Side-chain preferences of a nanobody against a bacterial cation transporter

A phenylalanine on a strand of the target offers the only aromatic ring in the site considered here, among valines, leucines and several charged residues. The target is a predicted Co/Zn/Cd cation transporter from Lactobacillales, possibly a single domain of it, and the binder is a nanobody of 116 residues. Every structure and every effect on binding described below is computed, not measured.

Target sequence: MYVDPIISIGITLFFIQLSIKELKAAILELTFSTSKEELRETIMTIVEKELRAEEVVNFVLRTAKVGNQVIVELDVVILPATPLDTVGRQDTLRERLNRAISQQISGYFLWLNINFVGDIKWAL

Starting nanobody: EVQLVESGGGLVQPGRSLTLSCAASGFTLYNYNVGWYRQAPGKQRELVAAILFKGTIYADSVKGRFTISRDNAKNSIYLQMNSLRPEDTALYYCAATLYGRNKSYWGQGTQVTVSS

Predicted complex (target, then binder):
């Protein structure tokens, strides 16, 4: 008679599934407990990657966390006669950055402000 | 402790060459904008050359004569100064700024004097 083995397997599977749910909840809690420094580093990684692909000379990144909002101010230094000196190309970059940053901080509202400047005094 | 130390300054005759070095300690340079500034007596500090996040820039007065370089293995920054002129006489500073920041770390400076 295999009623007892079947019940035992069922109970074991139930506890495994319950443990997985509790593990998922703990992982989610840890990922939502993001410090100000971790947010800056996450955003910095995304910004550096996206700007490396562009004709950008330098940049300054400022981040702040205010309640459930993340404020990102980015100054991008470009040279004259670069593809990024047109609003159309600038808006394309704004969209890419907004999408990429929003995906990595999905627990917060993103306020993204990007300034494009041509004066090399912003470099250093 | 972050520290930048310049060396290689001195007295040289016009038309000669000099190489400045800047050694970084307490951090690695690979994520930093790096540059050289100079300040002549009675004048404001001015940018000479910089290696930025992407690209290298030079002051117009030194283009074609000065070359900035970086050696990440030695954690050092160099300024090769060729065809020196008396107006290049100044205290030369090394500077480094972490990518995405606007606060610079500075060295103590090394004096370059170009005189007959």
């Amino acid at each position: 008679m295999y009623v007892d083995p079947i019940i035992s397997i069922g109970i074991t599977l139930f506890f495994i599934q319950l443990s997985i749910k509790e593990l998922k909840a703990a992982i989610l809690e840890l990922t939502f407990s993001t410090s100000k420094e971790e947010l800056r580093e996450t955003i910095m990684t995304i910004v550096e990657k996206e700007l490396r692909a562009e004709e950008v000379v330098n940049f300054v990144l400022r981040t702040a966390k205010v309640g459930n909002q993340v404020i990102v101010e980015l100054d991008v230094v470009i040279l004259p006669a670069t593809p990024l000196d047109t609003v159309g190309r600038q808006d394309t970059l704004r969209e890419r950055l907004n999408r990429a940053i929003s995906q990595q901080i999905s627990g917060y509202f993103l306020w993204l402000n990007i300034n494009f400047v041509g004066d090399i005094k912003w470099a250093l | 402790e972050v520290q930048l130390v310049e060396s290689g300054g001195g007295l040289v005759q016009p038309g000669r060459s000099l190489t400045l070095s800047c050694a970084a300690s307490g951090f690695t340079l690979y994520n930093y904008n790096v540059g050289w500034y100079r300040q002549a007596p009675g004048k404001q500090r001015e940018l000479v050359a910089a290696i930025l996040f992407k690209g290298t820039i030079y002051a117009d007065s030194v283009k074609g004569r000065f070359t900035i370089s970086r050696d990440n293995a030695k954690n050092s920054i160099y300024l090769q100064m060729n065809s020196l002129r008396p107006e290049d006489t100044a205290l030369y500073y090394c500077a480094a700024t972490l990518y995405g920041r606007n606060k610079s770390y500075w060295g103590q400076g090394t004096q370059v004097t170009v005189s007959s």

Numbering is sequential along each chain and follows no antibody scheme. In the starting model, the binder's CDR2 loop places Leu52, Phe53 and Lys54 around target Val57, with Phe53 reaching the site's phenylalanine, Phe59. CDR3 lies against target Arg40, Val60 and Leu61. Each variant is made from, and compared with, the best design so far, called the incumbent.

1. G55L, in CDR2, is predicted to be very harmful. Binder Gly55 has no stable contact with the target, yet with leucine there the complex can no longer be modelled reliably. The loop may need the small size or backbone freedom of glycine, although the contacts alone do not show this.

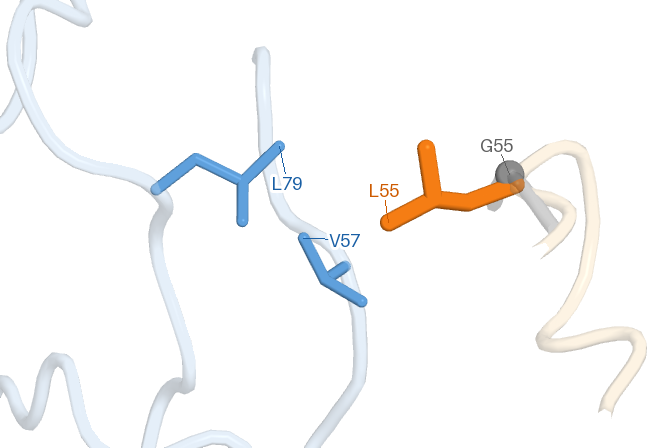
G55L overlaid on the earlier pose, with the old residue in gray, the new one in orange, and target Val57 and Leu79 in blue. In every panel, a dashed line is a polar contact in that particular model; some don't hold up in repeat predictions, and the text doesn't count them.

2. L52S and K54D, both in CDR2, are together predicted to impair binding severely. Binder Leu52 rests on target Val57, Ala123 and Leu124, while Lys54 hydrogen-bonds to the target backbone at Arg52, Glu54 and Val57. The variant finds no dependable placement. Serine removes nonpolar surface and aspartate brings negative charge near target Glu54 and Glu55, so either could be responsible.

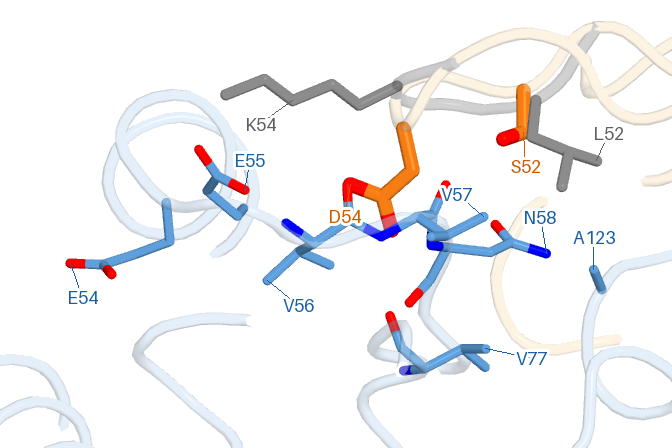
L52S and K54D overlaid on the earlier pose, near target Glu54, Glu55, Val57 and Ala123.

3. K54R is predicted to improve binding and becomes the incumbent. Arginine gives up the lysine's hydrogen bonds to the backbone of target Arg52 and Glu54, lies against Glu55 and Val56, and keeps the main-chain bond to Val57. Binder Phe53 gains its own main-chain bond to target Val57, while binder Ala50 and Leu52 lose touch with target Leu124. The new packing and fuller backbone pairing plausibly outweigh the losses.

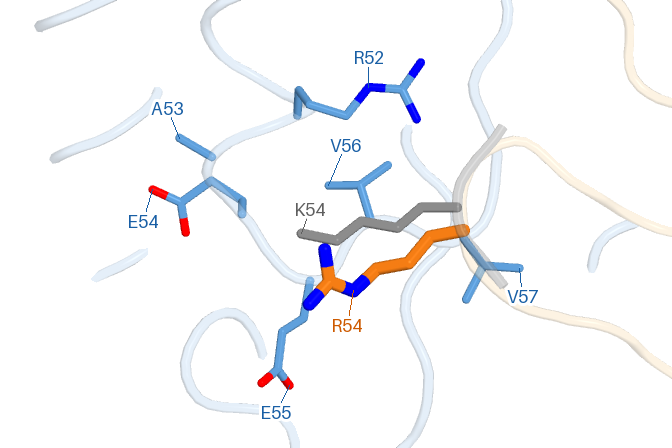
K54R beside the target segment from Arg52 to Val57.

4. With R54L, the nanobody is expected to be a much weaker binder. The arginine's contacts with target Glu55, Val56 and Val57 give way to an uncertain arrangement of the two chains. Nonpolar bulk alone seems a poor substitute for a long, positively charged side chain beside a glutamate.

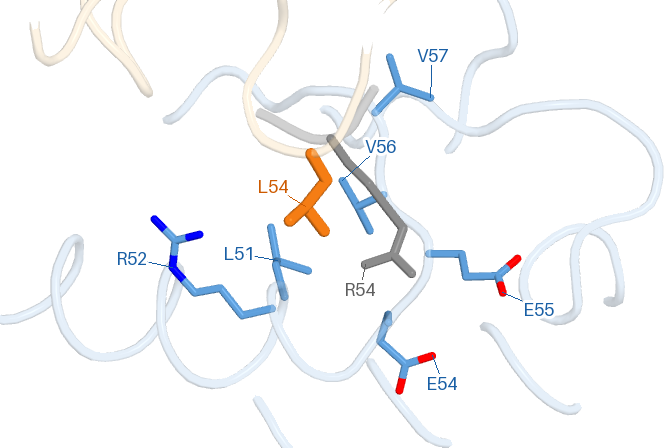
R54L with target Arg52, Glu54, Glu55, Val56 and Val57.

5. S104K, in CDR3, is predicted to be helpful and is carried forward. The serine makes no lasting contact, and the lysine only grazes Leu124, the last residue of the target chain. So slight a contact does not explain the gain.

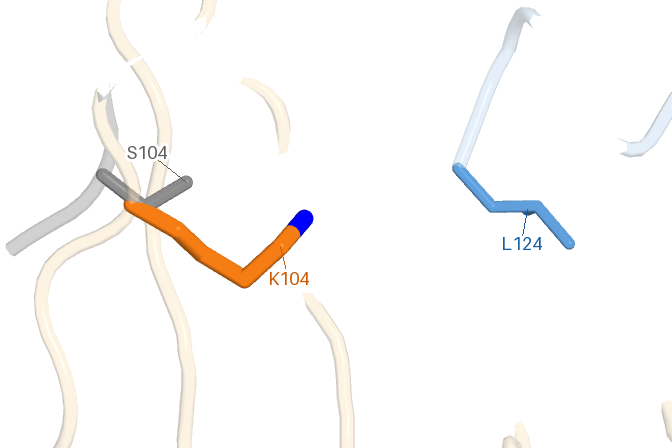
S104K near target Leu124.

6. The CDR3 pair L98K and N102T is expected to give a stronger binder, and both mutations enter the incumbent. Binder position 98 has no steady contact as leucine or as lysine. Binder Asn102 only brushes target Val60 and Arg62, whereas threonine settles against Val60. Its methyl group is a reasonable partner for valine, but neither mutation is tested alone, so the credit cannot be assigned.

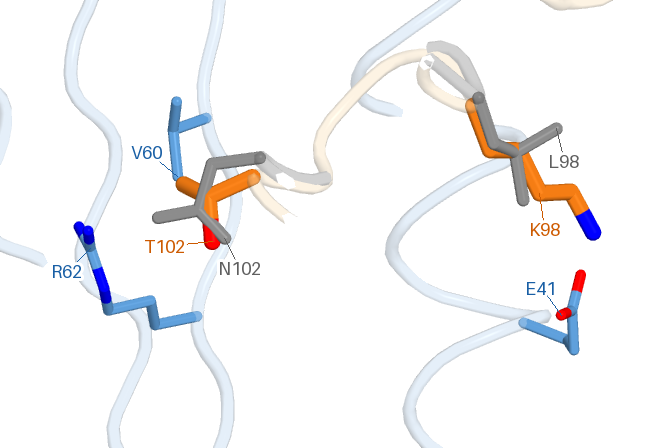
L98K and N102T with target Glu41, Val60 and Arg62.

7. F53Q, in CDR2, is predicted to be highly damaging to binding. Binder Phe53 sits between a target helix and strand, touching Glu48, Leu51, Arg52, Val56 and Phe59, while its backbone bonds to Arg52 and Val57. With glutamine, no trustworthy complex emerges. A flexible polar amide probably cannot fill this space as a flat hydrophobic ring does.

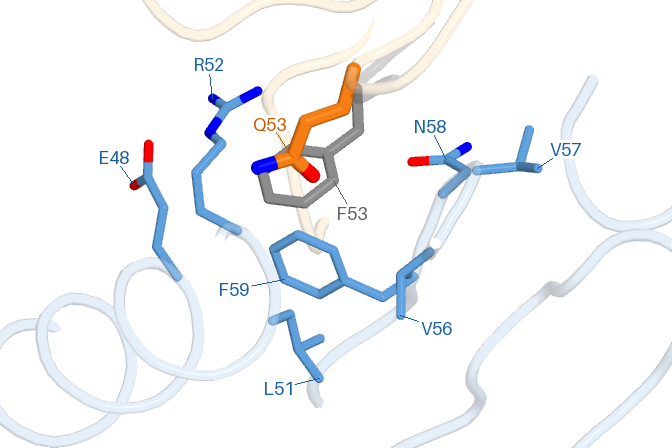
F53Q overlaid on the earlier pose, among target Glu48, Leu51, Arg52, Val56 and Phe59.

8. Y99H, in CDR3, is predicted to impair binding. In the incumbent, Tyr99 leans on target Phe59, and histidine does the same. The contacts therefore leave the loss unexplained, though the smaller, more polar imidazole may cover the phenyl ring less well.

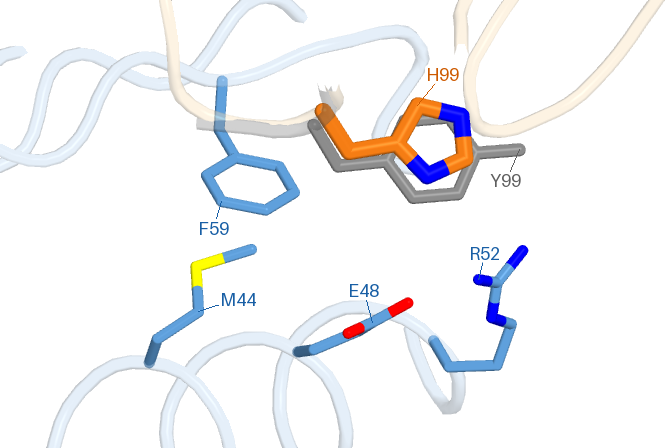
Y99H with target Met44, Glu48, Arg52 and Phe59.

9. F53W is expected to make a weaker binder. Tryptophan keeps all the packing partners of phenylalanine and adds target Val57, but its backbone loses the hydrogen bond to target Arg52. Binder Arg54 shifts from target Glu55 and Val56 toward Arg52 and Glu54, and binder Ile57 parts from target Leu124. The larger ring appears to fit only at its neighbours' expense.

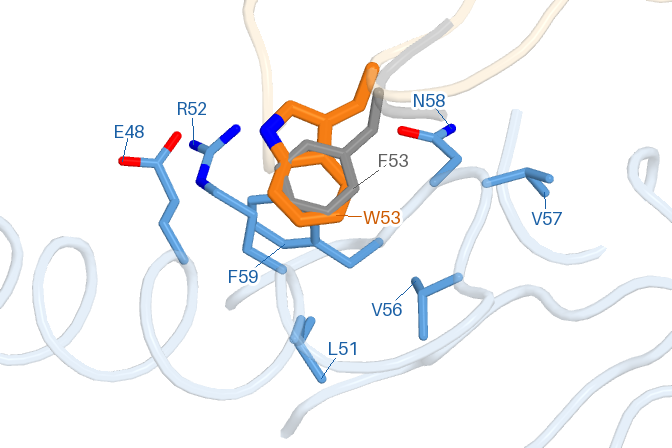
F53W among target Glu48, Leu51, Arg52, Val57 and Phe59.

10. K104Y is predicted to be harmful. Like lysine, tyrosine makes only glancing contact with target Leu124. Elsewhere, binder Leu47 and Ile57 both come away from that leucine, while binder Arg54 gains a bond to the backbone of target Glu54. The cost may thus be indirect, arising from looser packing at the end of the target chain.

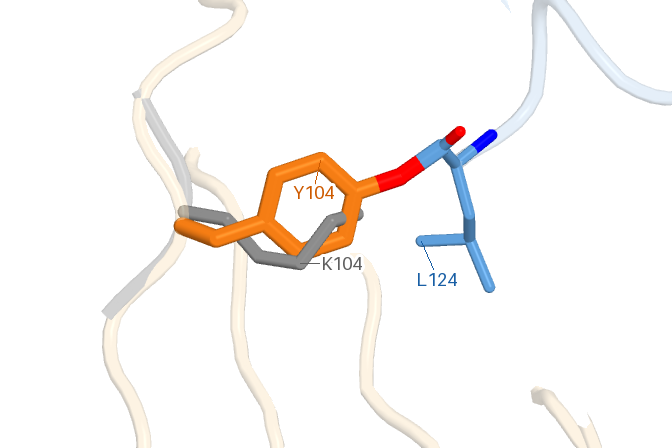
K104Y near target Leu124.

11. R54S is predicted to impair binding greatly. Serine loses the packing against target Glu55 and Val56, and its main-chain bond moves from Val57 to Val56. Binder Asn33 trades its bond to target Asn58 for bonds to the backbone of Val57 and Ala123. Binder Tyr37 gains one to the backbone of target Leu124, from which binder Leu47 and Ile57 withdraw. The pattern suggests a displaced interface that the new hydrogen bonds do not rescue.

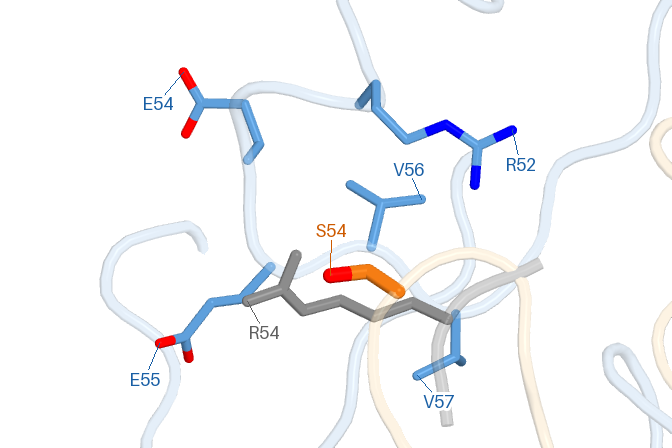
R54S with target Arg52, Glu54, Glu55, Val56 and Val57.

12. R54A is predicted to be harmful, though less so than serine or leucine at this position. Alanine preserves the main-chain bond to target Val57 and loses only the packing against Glu55 and Val56. With no other contact changing, this is the clearest indication that the arginine side chain itself contributes.

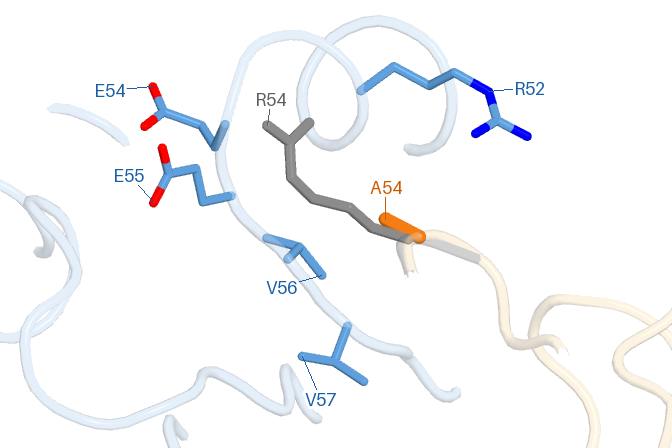
R54A beside target Glu55, Val56 and Val57.

13. The F53R variant is expected to be a far weaker binder. It has no well-defined position on the target, whereas the phenyl ring nestles against target Leu51, Val56 and Phe59. Although target Glu48 could in principle pair with arginine, burying a charge among these nonpolar residues, next to target Arg52, is probably too costly.

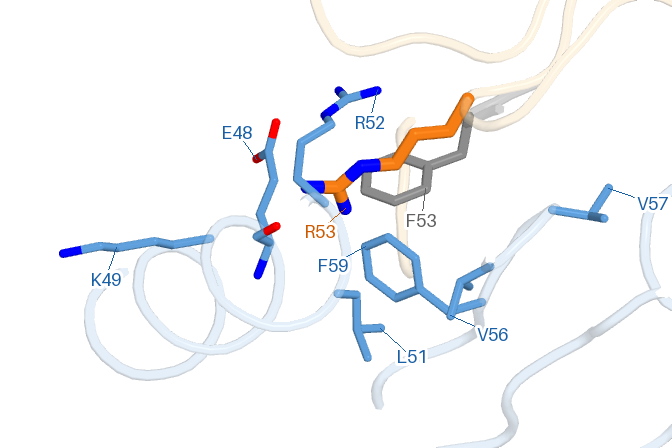
F53R overlaid on the earlier pose, among target Glu48, Leu51, Arg52 and Phe59.

14. G100M, in CDR3, is predicted to be very harmful. Binder Gly100 uses its backbone to hydrogen-bond with target Arg40 and with the main chain of Phe59 and Leu61. The methionine variant cannot be placed with confidence, perhaps because so close an approach to the strand leaves no room for a side chain.

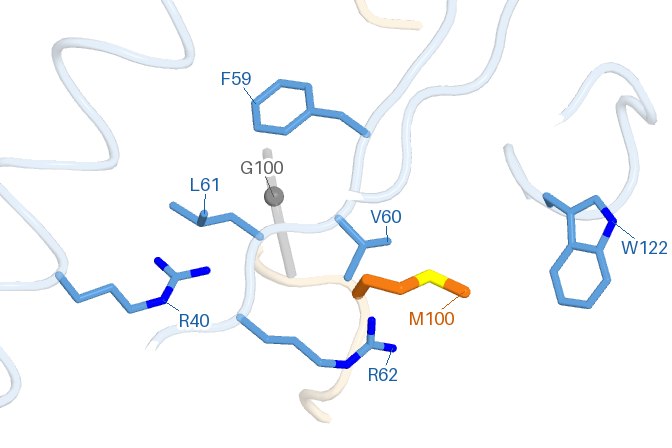
G100M overlaid on the earlier pose, with target Arg40, Phe59, Val60 and Leu61.

15. G100Y is predicted to impair binding sharply. Again the glycine's bonds to target Arg40, Phe59 and Leu61 give way to an unreliable model. That a flexible chain and an aromatic ring fare alike suggests a need for glycine's compactness or backbone geometry, although no small replacement is tested.

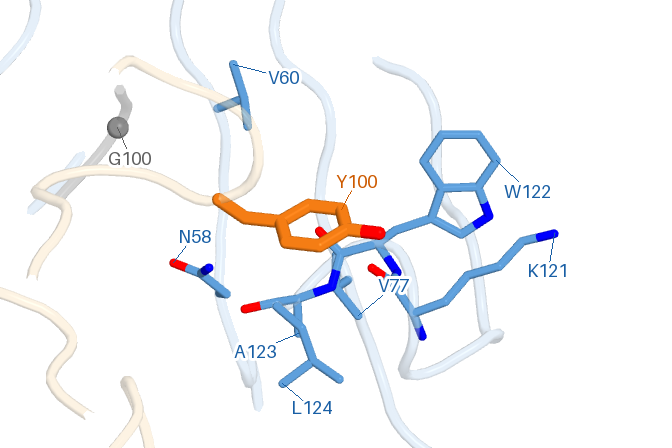
G100Y overlaid on the earlier pose, with target Asn58, Val60, Trp122 and Leu124.

16. F53Y combined with Y99K is expected to yield a much weaker binder. Of the many target partners of Phe53, tyrosine retains only Phe59. Binder Lys99 forms a salt bridge with target Glu48 in place of the ring contact with Phe59. Binder Arg54 leaves target Glu55 and bonds to the backbone of Arg52, while binder Ile57 and Gly100 lose target Leu124 and Phe59, respectively. The salt bridge apparently fails to compensate, but the two mutations' shares cannot be separated.

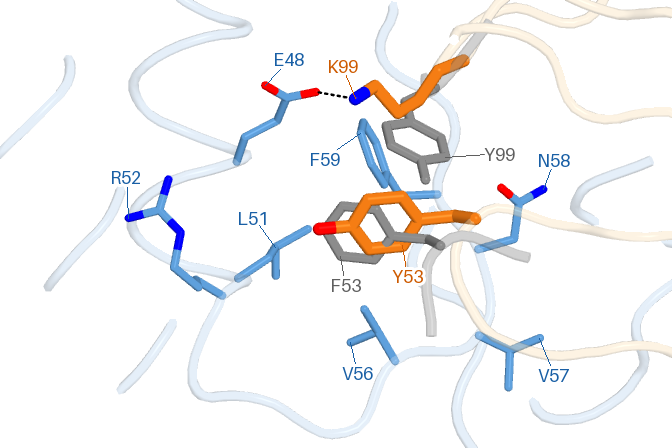
F53Y and Y99K with target Glu48, Leu51, Arg52 and Phe59.

17. L52I together with T102I is predicted to be strongly harmful. Each isoleucine keeps its predecessor's target partner, Val57 for position 52 and Val60 for position 102. However, two main-chain bonds disappear, from binder Phe53 to target Val57 and from binder Gly100 to target Phe59, and binder Ile57 leaves target Leu124. Phe53 gains packing on target Val57 and Asn58, and binder Arg54 bonds to the backbone of target Glu54. Altered shape at either mutated position may disturb the backbone pairing.

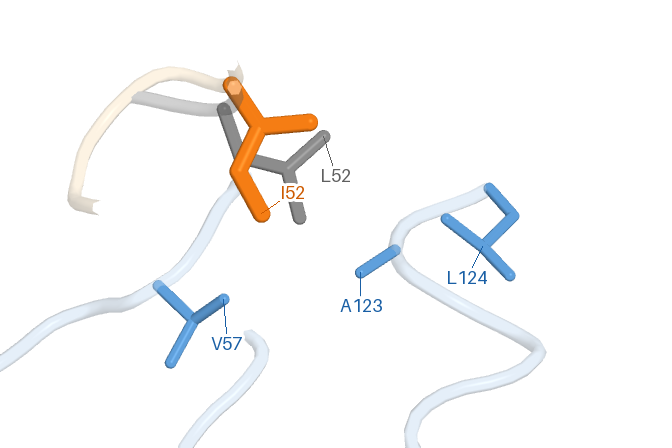
L52I with target Val57, Ala123 and Leu124.

The best design overall is variant 6, which carries K54R, L98K, N102T and S104K. Its interface is modelled with confidence, and it is predicted to bind far better than the starting nanobody.

Final nanobody: EVQLVESGGGLVQPGRSLTLSCAASGFTLYNYNVGWYRQAPGKQRELVAAILFRGTIYADSVKGRFTISRDNAKNSIYLQMNSLRPEDTALYYCAATKYGRTKKYWGQGTQVTVSS

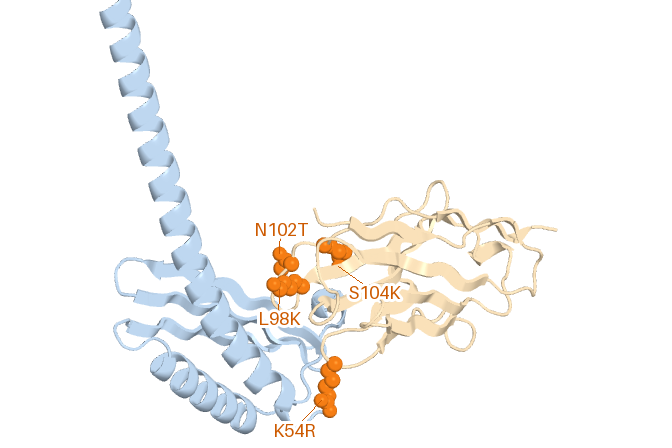
The whole final complex, with the target in pale blue, the binder in pale orange and the side chains that differ from the start as orange spheres.

The predictions favor a binder that pairs its backbone with the target strand from Val57 to Leu61, using positions 53 and 54 in CDR2 and position 100 in CDR3. Position 53 prefers phenylalanine, which fits between helix and strand better than a larger ring or a polar or charged chain. Position 54 prefers a long basic residue beside target Glu55, with arginine ahead of lysine. Glycine is favored at binder positions 55 and 100, and tyrosine at 99 against target Phe59.

Around this core, the favored design keeps Leu52 on target Val57, Thr102 on target Val60, and Leu47 and Ile57 on target Leu124, although none of these is tested singly. Lysine is preferred at binder position 104 for reasons the contacts leave open, and Lys98 is supported only jointly with Thr102. The predictions argue against bulk at either glycine, against short or nonpolar residues at position 54, and against substitutions, however conservative they look, that add contacts at the cost of main-chain hydrogen bonds to the strand.